Designing a minibinder against Devosia IalB

Our target is the invasion protein IalB from Devosia. Its site is a set of strands bearing aromatic, aliphatic and glycine residues, bordered by acidic loops and a hydrophobic C-terminal tail. All the structures and outcomes we discuss are computed, and none is measured.

Here is the target: MQRLAFSVAGLILLVSPVSAQDPFELVPQQDGATACWQRVYDEGHLAAHPRQSVTTMTFAAGFYAHDEPEPEDAGLTLFGMTVTLRDGTKGYTSGGCWPGEGGLLRCGVDCDGGGVAVSAARNGGLLIDLEATGYIRMEGECGSDGEAESFSLEPGADDRQFRLPVADAKACKGLLPVW

And here is our starting binder, 63 residues long: QYSSYAYKYFNFQKLQKKQRKLKDEFLEDGIDEEEYAAEKKEFKRALAERFKEMREQEEEEEQ

In silico complex, binder last:
Amino acid sequence: MQRLAFSVAGLILLVSPVSAQDPFELVPQQDGATACWQRVYDEGHLAAHPRQSVTTMTFAAGFYAHDEPEPEDAGLTLFGMTVTLRDGTKGYTSGGCWPGEGGLLRCGVDCDGGGVAVSAARNGGLLIDLEATGYIRMEGECGSDGEAESFSLEPGADDRQFRLPVADAKACKGLLPVW
Amino acid sequence: QYSSYAYKYFNFQKLQKKQRKLKDEFLEDGIDEEEYAAEKKEFKRALAERFKEMREQEEEEEQ
Repeated sequence: MQRLAFSVAGLILLVSPVSAQDPFELVPQQDGATACWQRVYDEGHLAAHPRQSVTTMTFAAGFYAHDEPEPEDAGLTLFGMTVTLRDGTKGYTSGGCWPGEGGLLRCGVDCDGGGVAVSAARNGGLLIDLEATGYIRMEGECGSDGEAESFSLEPGADDRQFRLPVADAKACKGLLPVW
Repeated sequence: QYSSYAYKYFNFQKLQKKQRKLKDEFLEDGIDEEEYAAEKKEFKRALAERFKEMREQEEEEEQ
């Protein structure tokens, strides 16, 4: 059957390749939208990568619309992240995400807390790159009055990139500000 | 001379802790709905201000 997508309608009816190729979006840009990713590395992987310190990583993202949104500034994209290390140490951090270099998202921690570069992985998963930023501070509160000890997660030999599959929202409970 | 001292006490983690305590207080009837709404609005404003400061610092470092 002949389509209406002949030469005249081709500019419109083909729905432009631009609309078919959405830019990477960490979380829908709708107030209260959230997304969750988690990786639990199995014993086989950890045995094959003895210098990897991270055994579990959980990453949450949420969108928080401004009370008075503007076309170029509709809201905030925030993240929360936890890790567990081989020795059982647990870390938590949070901050904001914005467009970074090379079309990647940068998710950063304030008070010189570093961050990660974030991009899409297959099947709705997430690629978290620690090497591009060099470190991310965990559990830290700025200043000396924090109760929790802090540490920096650094790429080292085998903590450079993490691929996280999509996870159920309950895996990310408590990682984001009140929602 | 110093703009940095205030930033040490208003990071995302501290704001998140304050909001959690505020929500718990509301759920336990320690504050009413009007007070909770006002405090939540202030939390959102503080969070947005913190995000703006962090993004501006990142852009400066990239320059």

The binder meets the site mainly through its second and third helices. Each trial makes replacements in the best design so far, and the residues they touch belong to the target.

Trial 1. We begin in helix 3 with Glu58Phe. The glutamate lies against target Trp98 and forms a salt bridge with Arg106. Per the model, binding moves upward, and we carry the replacement forward. The phenylalanine touches both residues and adds Gly108, suggesting that covering this patch is worth more than the charge pair.

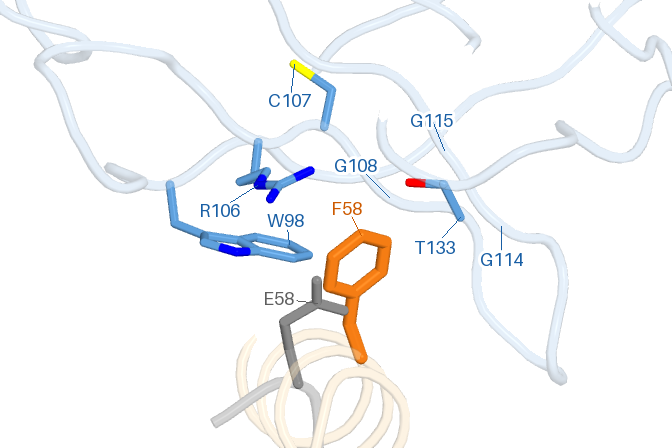
Glu58Phe near target Trp98, Arg106 and Gly108, with the old side chain gray, the new one orange and target residues blue. Only one of the repeated predictions is pictured each time, with dashes for its possible hydrogen bonds; the text counts only contacts that most of the models share.

Trial 2. Next is Phe51Met + Met54Gly. Phe51 covers target Leu76, Leu78, Gly96 and Trp98, while Met54 touches Gly95, Trp98, Val109 and Asp110. In the prediction, this binder greatly underperforms the best design so far. No reliable pose emerges; plausibly, removing the side chain at 54 leaves a hollow, but we cannot separate the two effects.

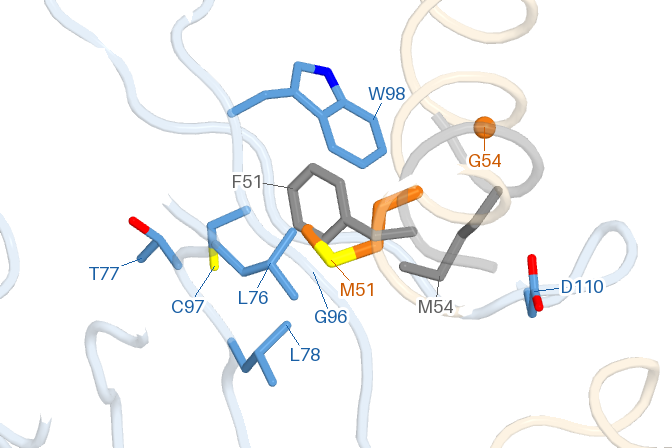
Phe51Met + Met54Gly near target Leu76, Leu78, Trp98 and Asp110.

Trial 3. Lys23His + Met54Leu changes that same methionine and a helix 2 lysine that grazes target Val178 and Trp179. The variant is predicted to bind neither more strongly nor more weakly, so we leave it. His23 rests on target Val178, and Leu54 on Trp98, Gly108, Val109 and Asp110. Leucine seems able to fill methionine's hydrophobic role.

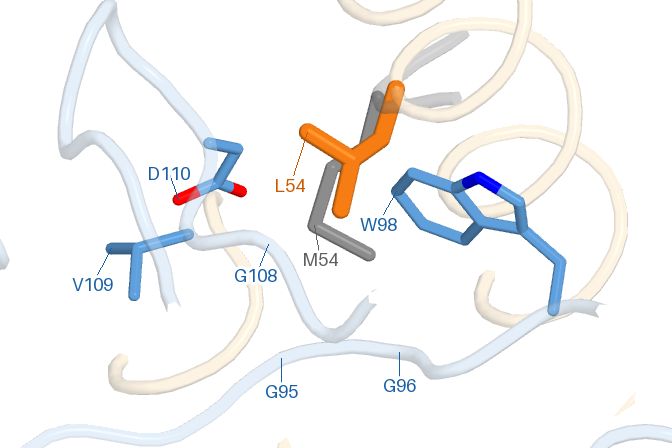
Met54Leu beside target Trp98, Val109 and Asp110.

Trial 4. Lys23Phe + Phe58Gln revisits that lysine, along with the ring covering target Trp98, Arg106 and Gly108. Once both are made, the modelled interaction is roughly preserved, and we adopt neither. Gln58 keeps only target Trp98, while Phe23 settles on Val178, so a loss and a gain may cancel.

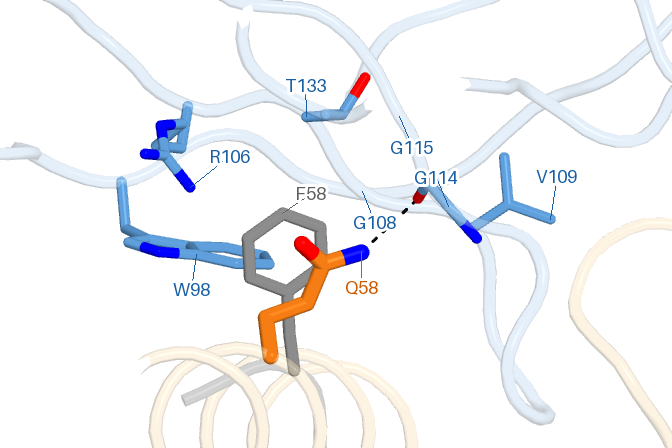
Phe58Gln beside target Trp98, Arg106 and Gly108.

Trial 5. Now take Gln13Leu in helix 2. The glutamine hydrogen-bonds to the backbone of target Ser94 and touches Glu139. Computed binding moves downward. Leucine still reaches Glu139 but cannot make the hydrogen bond, and binder Phe12 loses its backbone bond to Asp110. This spot probably needs a polar group.

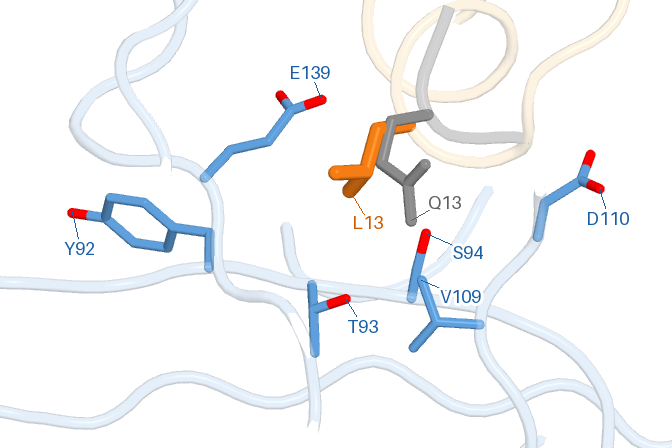
Gln13Leu near target Ser94 and Glu139.

Trial 6. In Leu47Ile + Met54Leu, the old leucine, in helix 3, only brushes target Leu76, Leu78 and Trp179; the methionine spans the Trp98 and Val109 patch. The binder outperforms the best design so far in the model, and takes its place. Ile47 now meets target Trp179, and Leu54 retains Trp98 and Val109. Given trial 3, I suspect the isoleucine, though nothing isolates it.

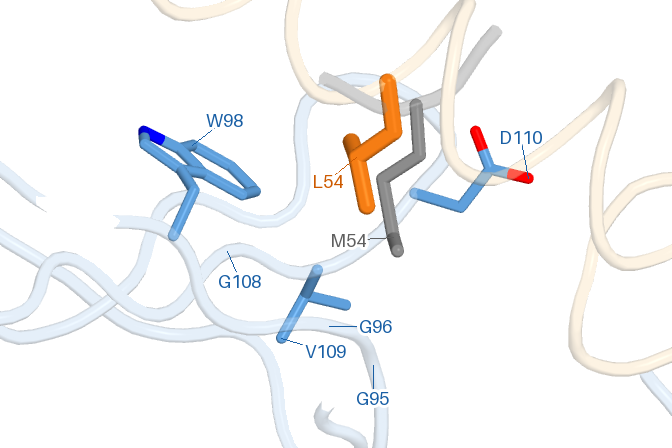
Met54Leu near target Gly95, Trp98 and Val109.

Trial 7. Arg20Asn + Arg55His replaces two arginines, resting on target Val178 and Trp98 respectively. This variant is predicted to be the weaker binder. The pose shifts, His55 stays on Trp98, and Asn20 hardly reaches Val178, which binder Gln19 and Phe43 also release. A looser hold on the tail may be responsible.

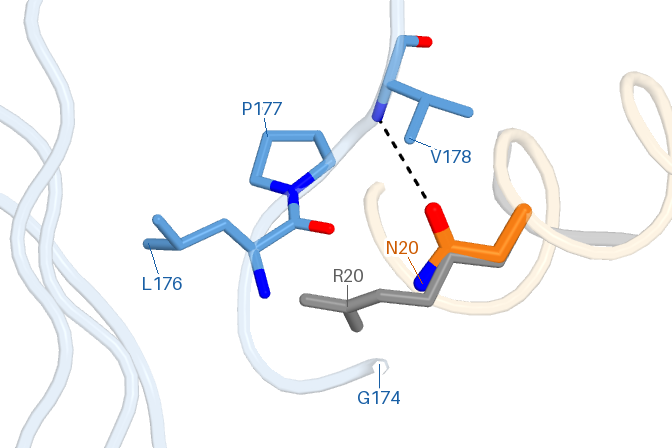
Arg20Asn near target Pro177 and Val178, with the old binder laid onto the new pose.

Trial 8. Consider Phe12Leu + Ala48Phe + Arg55His. Phe12, in helix 2, touches target Leu78, Ser94, Gly95, Asp110 and Pro177; Ala48, in helix 3, skims His66 and Leu76; Arg55 lies on Trp98. Once these are made, the predicted interaction is severely undermined. Leu12 retains only target Gly95, although Phe48 gains a broad patch and His55 hydrogen-bonds to Trp98. Perhaps binder Phe48 and Phe51 compete for room around target Leu76.

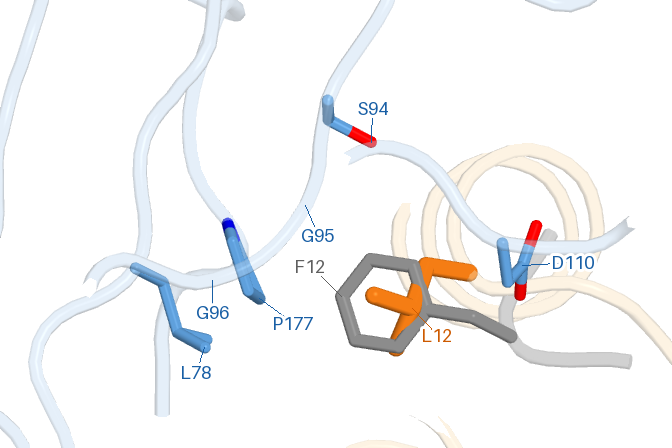
Phe12Leu among target Leu78, Gly95, Asp110 and Pro177.

Trial 9. Arg20Asn + Ala48Phe + Arg55His combines that lightly engaged alanine with the arginines on target Val178 and Trp98. Per the model, binding moves sharply downward. The binder shifts, Asn20 bonds to the backbone of target Gly174, Phe48 finds the same patch, and His55 has no lasting partner. His55 recurs in all three of these setbacks, which makes it a suspect without proving the case.

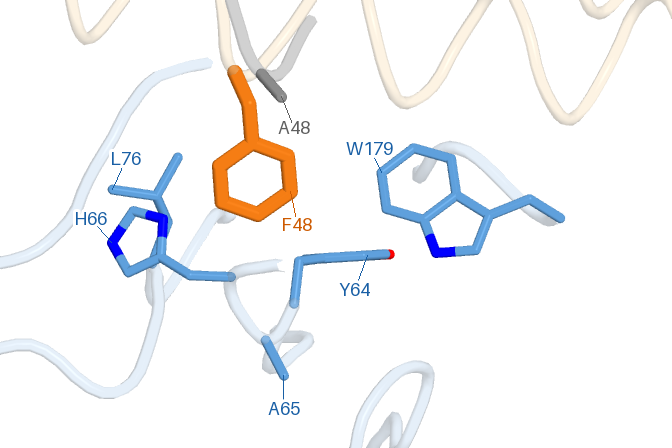
Ala48Phe near target Tyr64, His66, Leu76 and Trp179, with the old binder laid onto the new pose.

Trial 10. Phe12Leu + Arg20Asn changes the ring reaching target Leu78 and Pro177, and the arginine on Val178. The modelled binder outperforms the best design so far, and we keep both. Leu12 holds target Gly95 and the backbone bond to Asp110, Asn20 bonds to the Val178 backbone, and binder Gln13 and Gln16 bond to Thr93 and Ser94. This rearranged polar network may explain the gain.

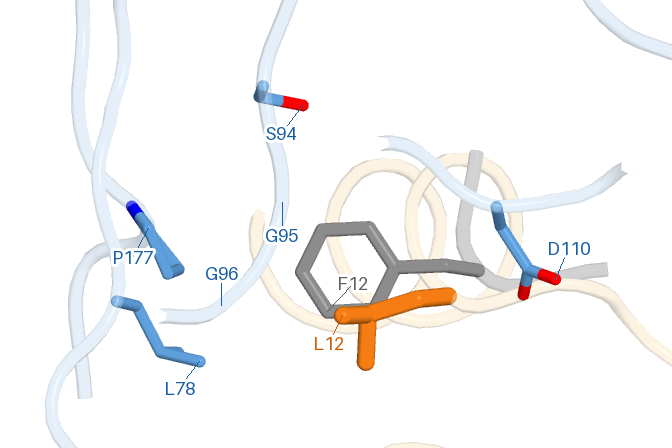
Phe12Leu beside target Ser94, Gly95 and Asp110.

Trial 11. We turn to Lys14Arg + Ile47Val + Arg50His. Lys14 and Arg50 form salt bridges with target Asp145 and Asp110 respectively, and Ile47 touches Trp179. The variant is predicted to be much the weaker binder, and cannot be placed with confidence. Histidine, shorter and mostly neutral, probably cannot sustain arginine's bridge, though the other replacements may contribute.

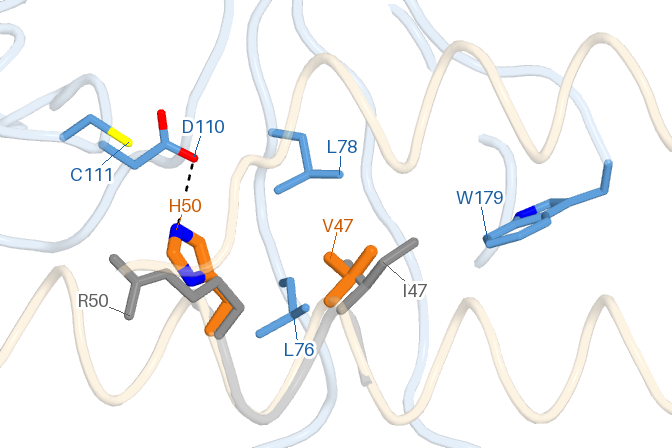
Ile47Val + Arg50His near target Asp110 and Trp179.

Trial 12. Now comes Gln16Val + Ala48Phe + Phe51Gly. Gln16 bonds to target Ser94 and touches Pro177, Ala48 touches Leu76, and Phe51 covers Leu76, Leu78 and Gly96 through Trp98. Once these are made, the computed interaction is strengthened, and all three go forward. In a shifted pose, Val16 meets target Leu176 and Pro177, while Phe48 covers Tyr64, Ala65, His66, Leu76 and Trp179. Gly51 makes little contact, but losing that ring may make room for the new one.

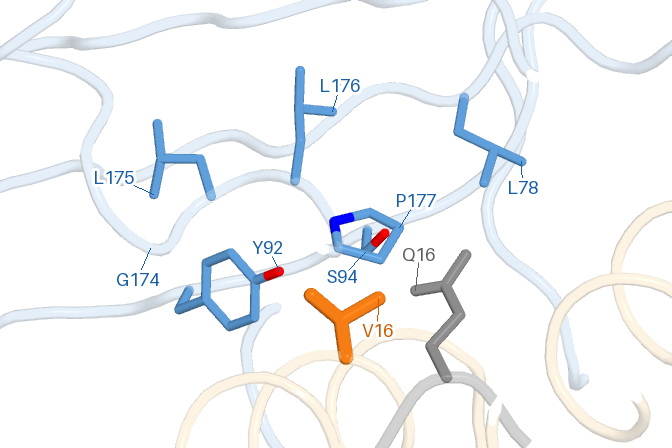
Gln16Val near target Ser94, Leu176 and Pro177.

Trial 13. Next we have Gln13Leu + Lys14Gln. Gln13 now lies along target Tyr92 through Ser94 and Glu139, bonding to the Gly140 backbone, while Lys14 pairs with Glu141. Predicted binding moves downward. The pose changes, Leu13 sits against target Leu78, Ser94 and Pro177, and Gln14 finds no stable contact. Losing both polar links to that loop is the likely cost.

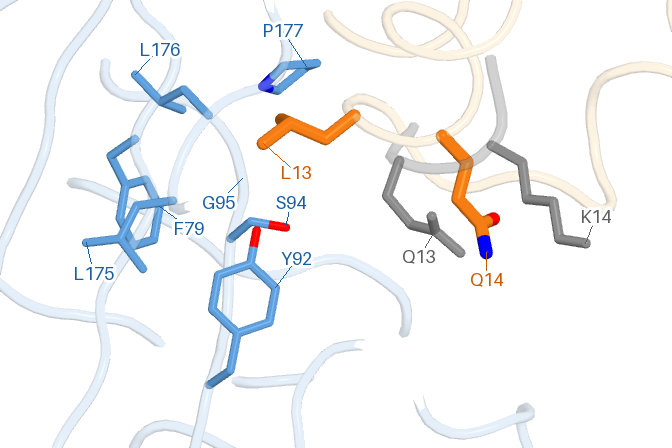
Gln13Leu + Lys14Gln near target Tyr92, Ser94 and Pro177, with the old binder laid onto the new pose.

Trial 14. Arg50Gln changes only the helix 3 arginine paired with target Asp110. In the model, this binder falls far short of the best design so far. We have no trustworthy pose, but neutral glutamine cannot form a salt bridge, so I infer that this charge pair is an anchor.

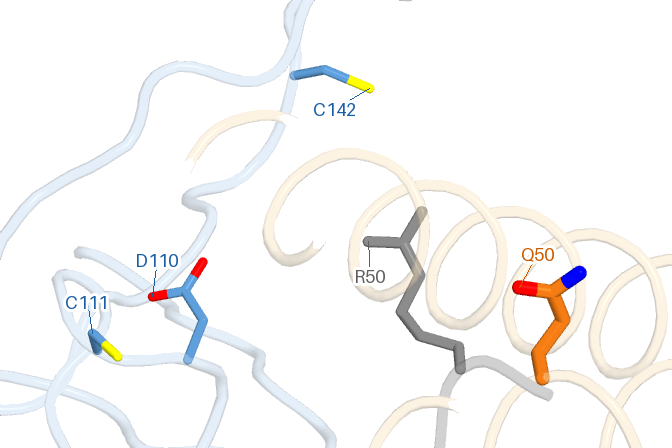
Arg50Gln beside target Asp110, Cys111 and Cys142.

Trial 15. Gln13Leu + Arg50Gln replaces the partners of target Gly140 and Asp110 together. The variant is expected to bind far more weakly. Its placement is again uncertain, and the missing arginine could account for the result by itself.

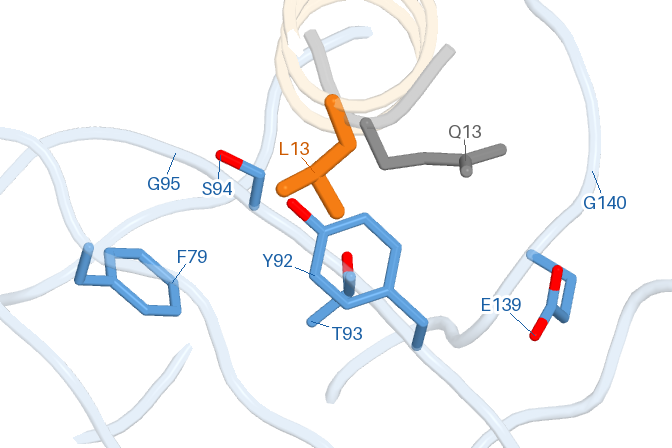
Gln13Leu near target Tyr92, Glu139 and Gly140, with the variant laid onto the earlier design's pose.

Trial 16. Gln13Val + Lys14His alters the residues holding target Gly140 and Glu141. Once both are made, the modelled interaction is badly undermined. The binder shifts, Val13 lies against target Ser94, Leu176 and Pro177, and His14 scarcely reaches Glu141. The new hydrophobic contacts apparently do not repay the lost polar ones.

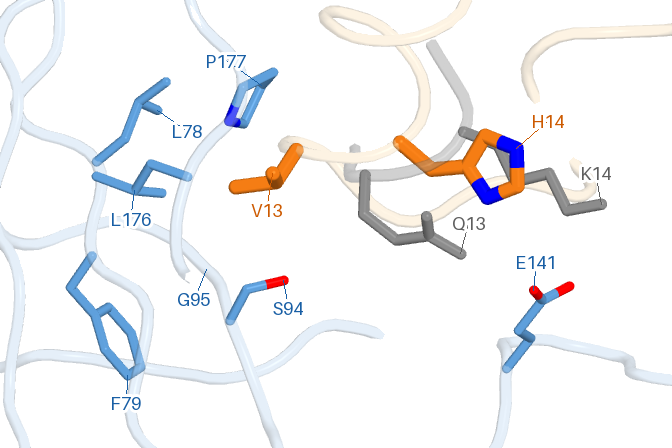
Gln13Val + Lys14His near target Ser94, Glu141 and Pro177, with the old binder laid onto the new pose.

Our best design overall comes from trial 12, with a confidently modelled interface and far better predicted binding than the start: QYSSYAYKYFNLQKLVKKQNKLKDEFLEDGIDEEEYAAEKKEFKRAIFERGKELREQFEEEEQ

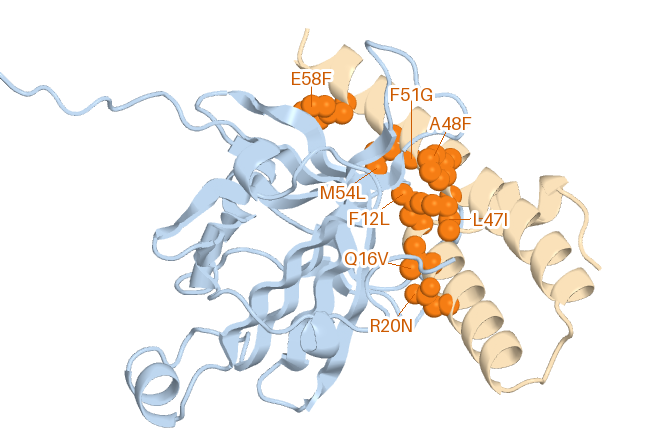
The final complex, with the target pale blue, the binder pale orange and side chains that differ from the start as orange spheres.

So what does this target want? The predictions favor polar anchors on the binder: Arg50 against target Asp110, a hydrogen-bonding Gln13 and, less certainly, Lys14 against Glu141 and Arg55, which ends up paired with Asp73.

Around target Trp98, they favor an aromatic ring at binder position 58 and a hydrophobic side chain at 54, with Leu12 nearby on Gly95. Along the target's tail, they favor the binder's aliphatic Val16 and Ile47, backbone-bonding Asn20, and Phe48 accompanied by Gly51, although these succeed only in combinations.

The predictions argue against neutralizing position 50 or making 13 hydrophobic and, more tentatively, against glycine at 54, histidine at 55, or large rings at both 48 and 51.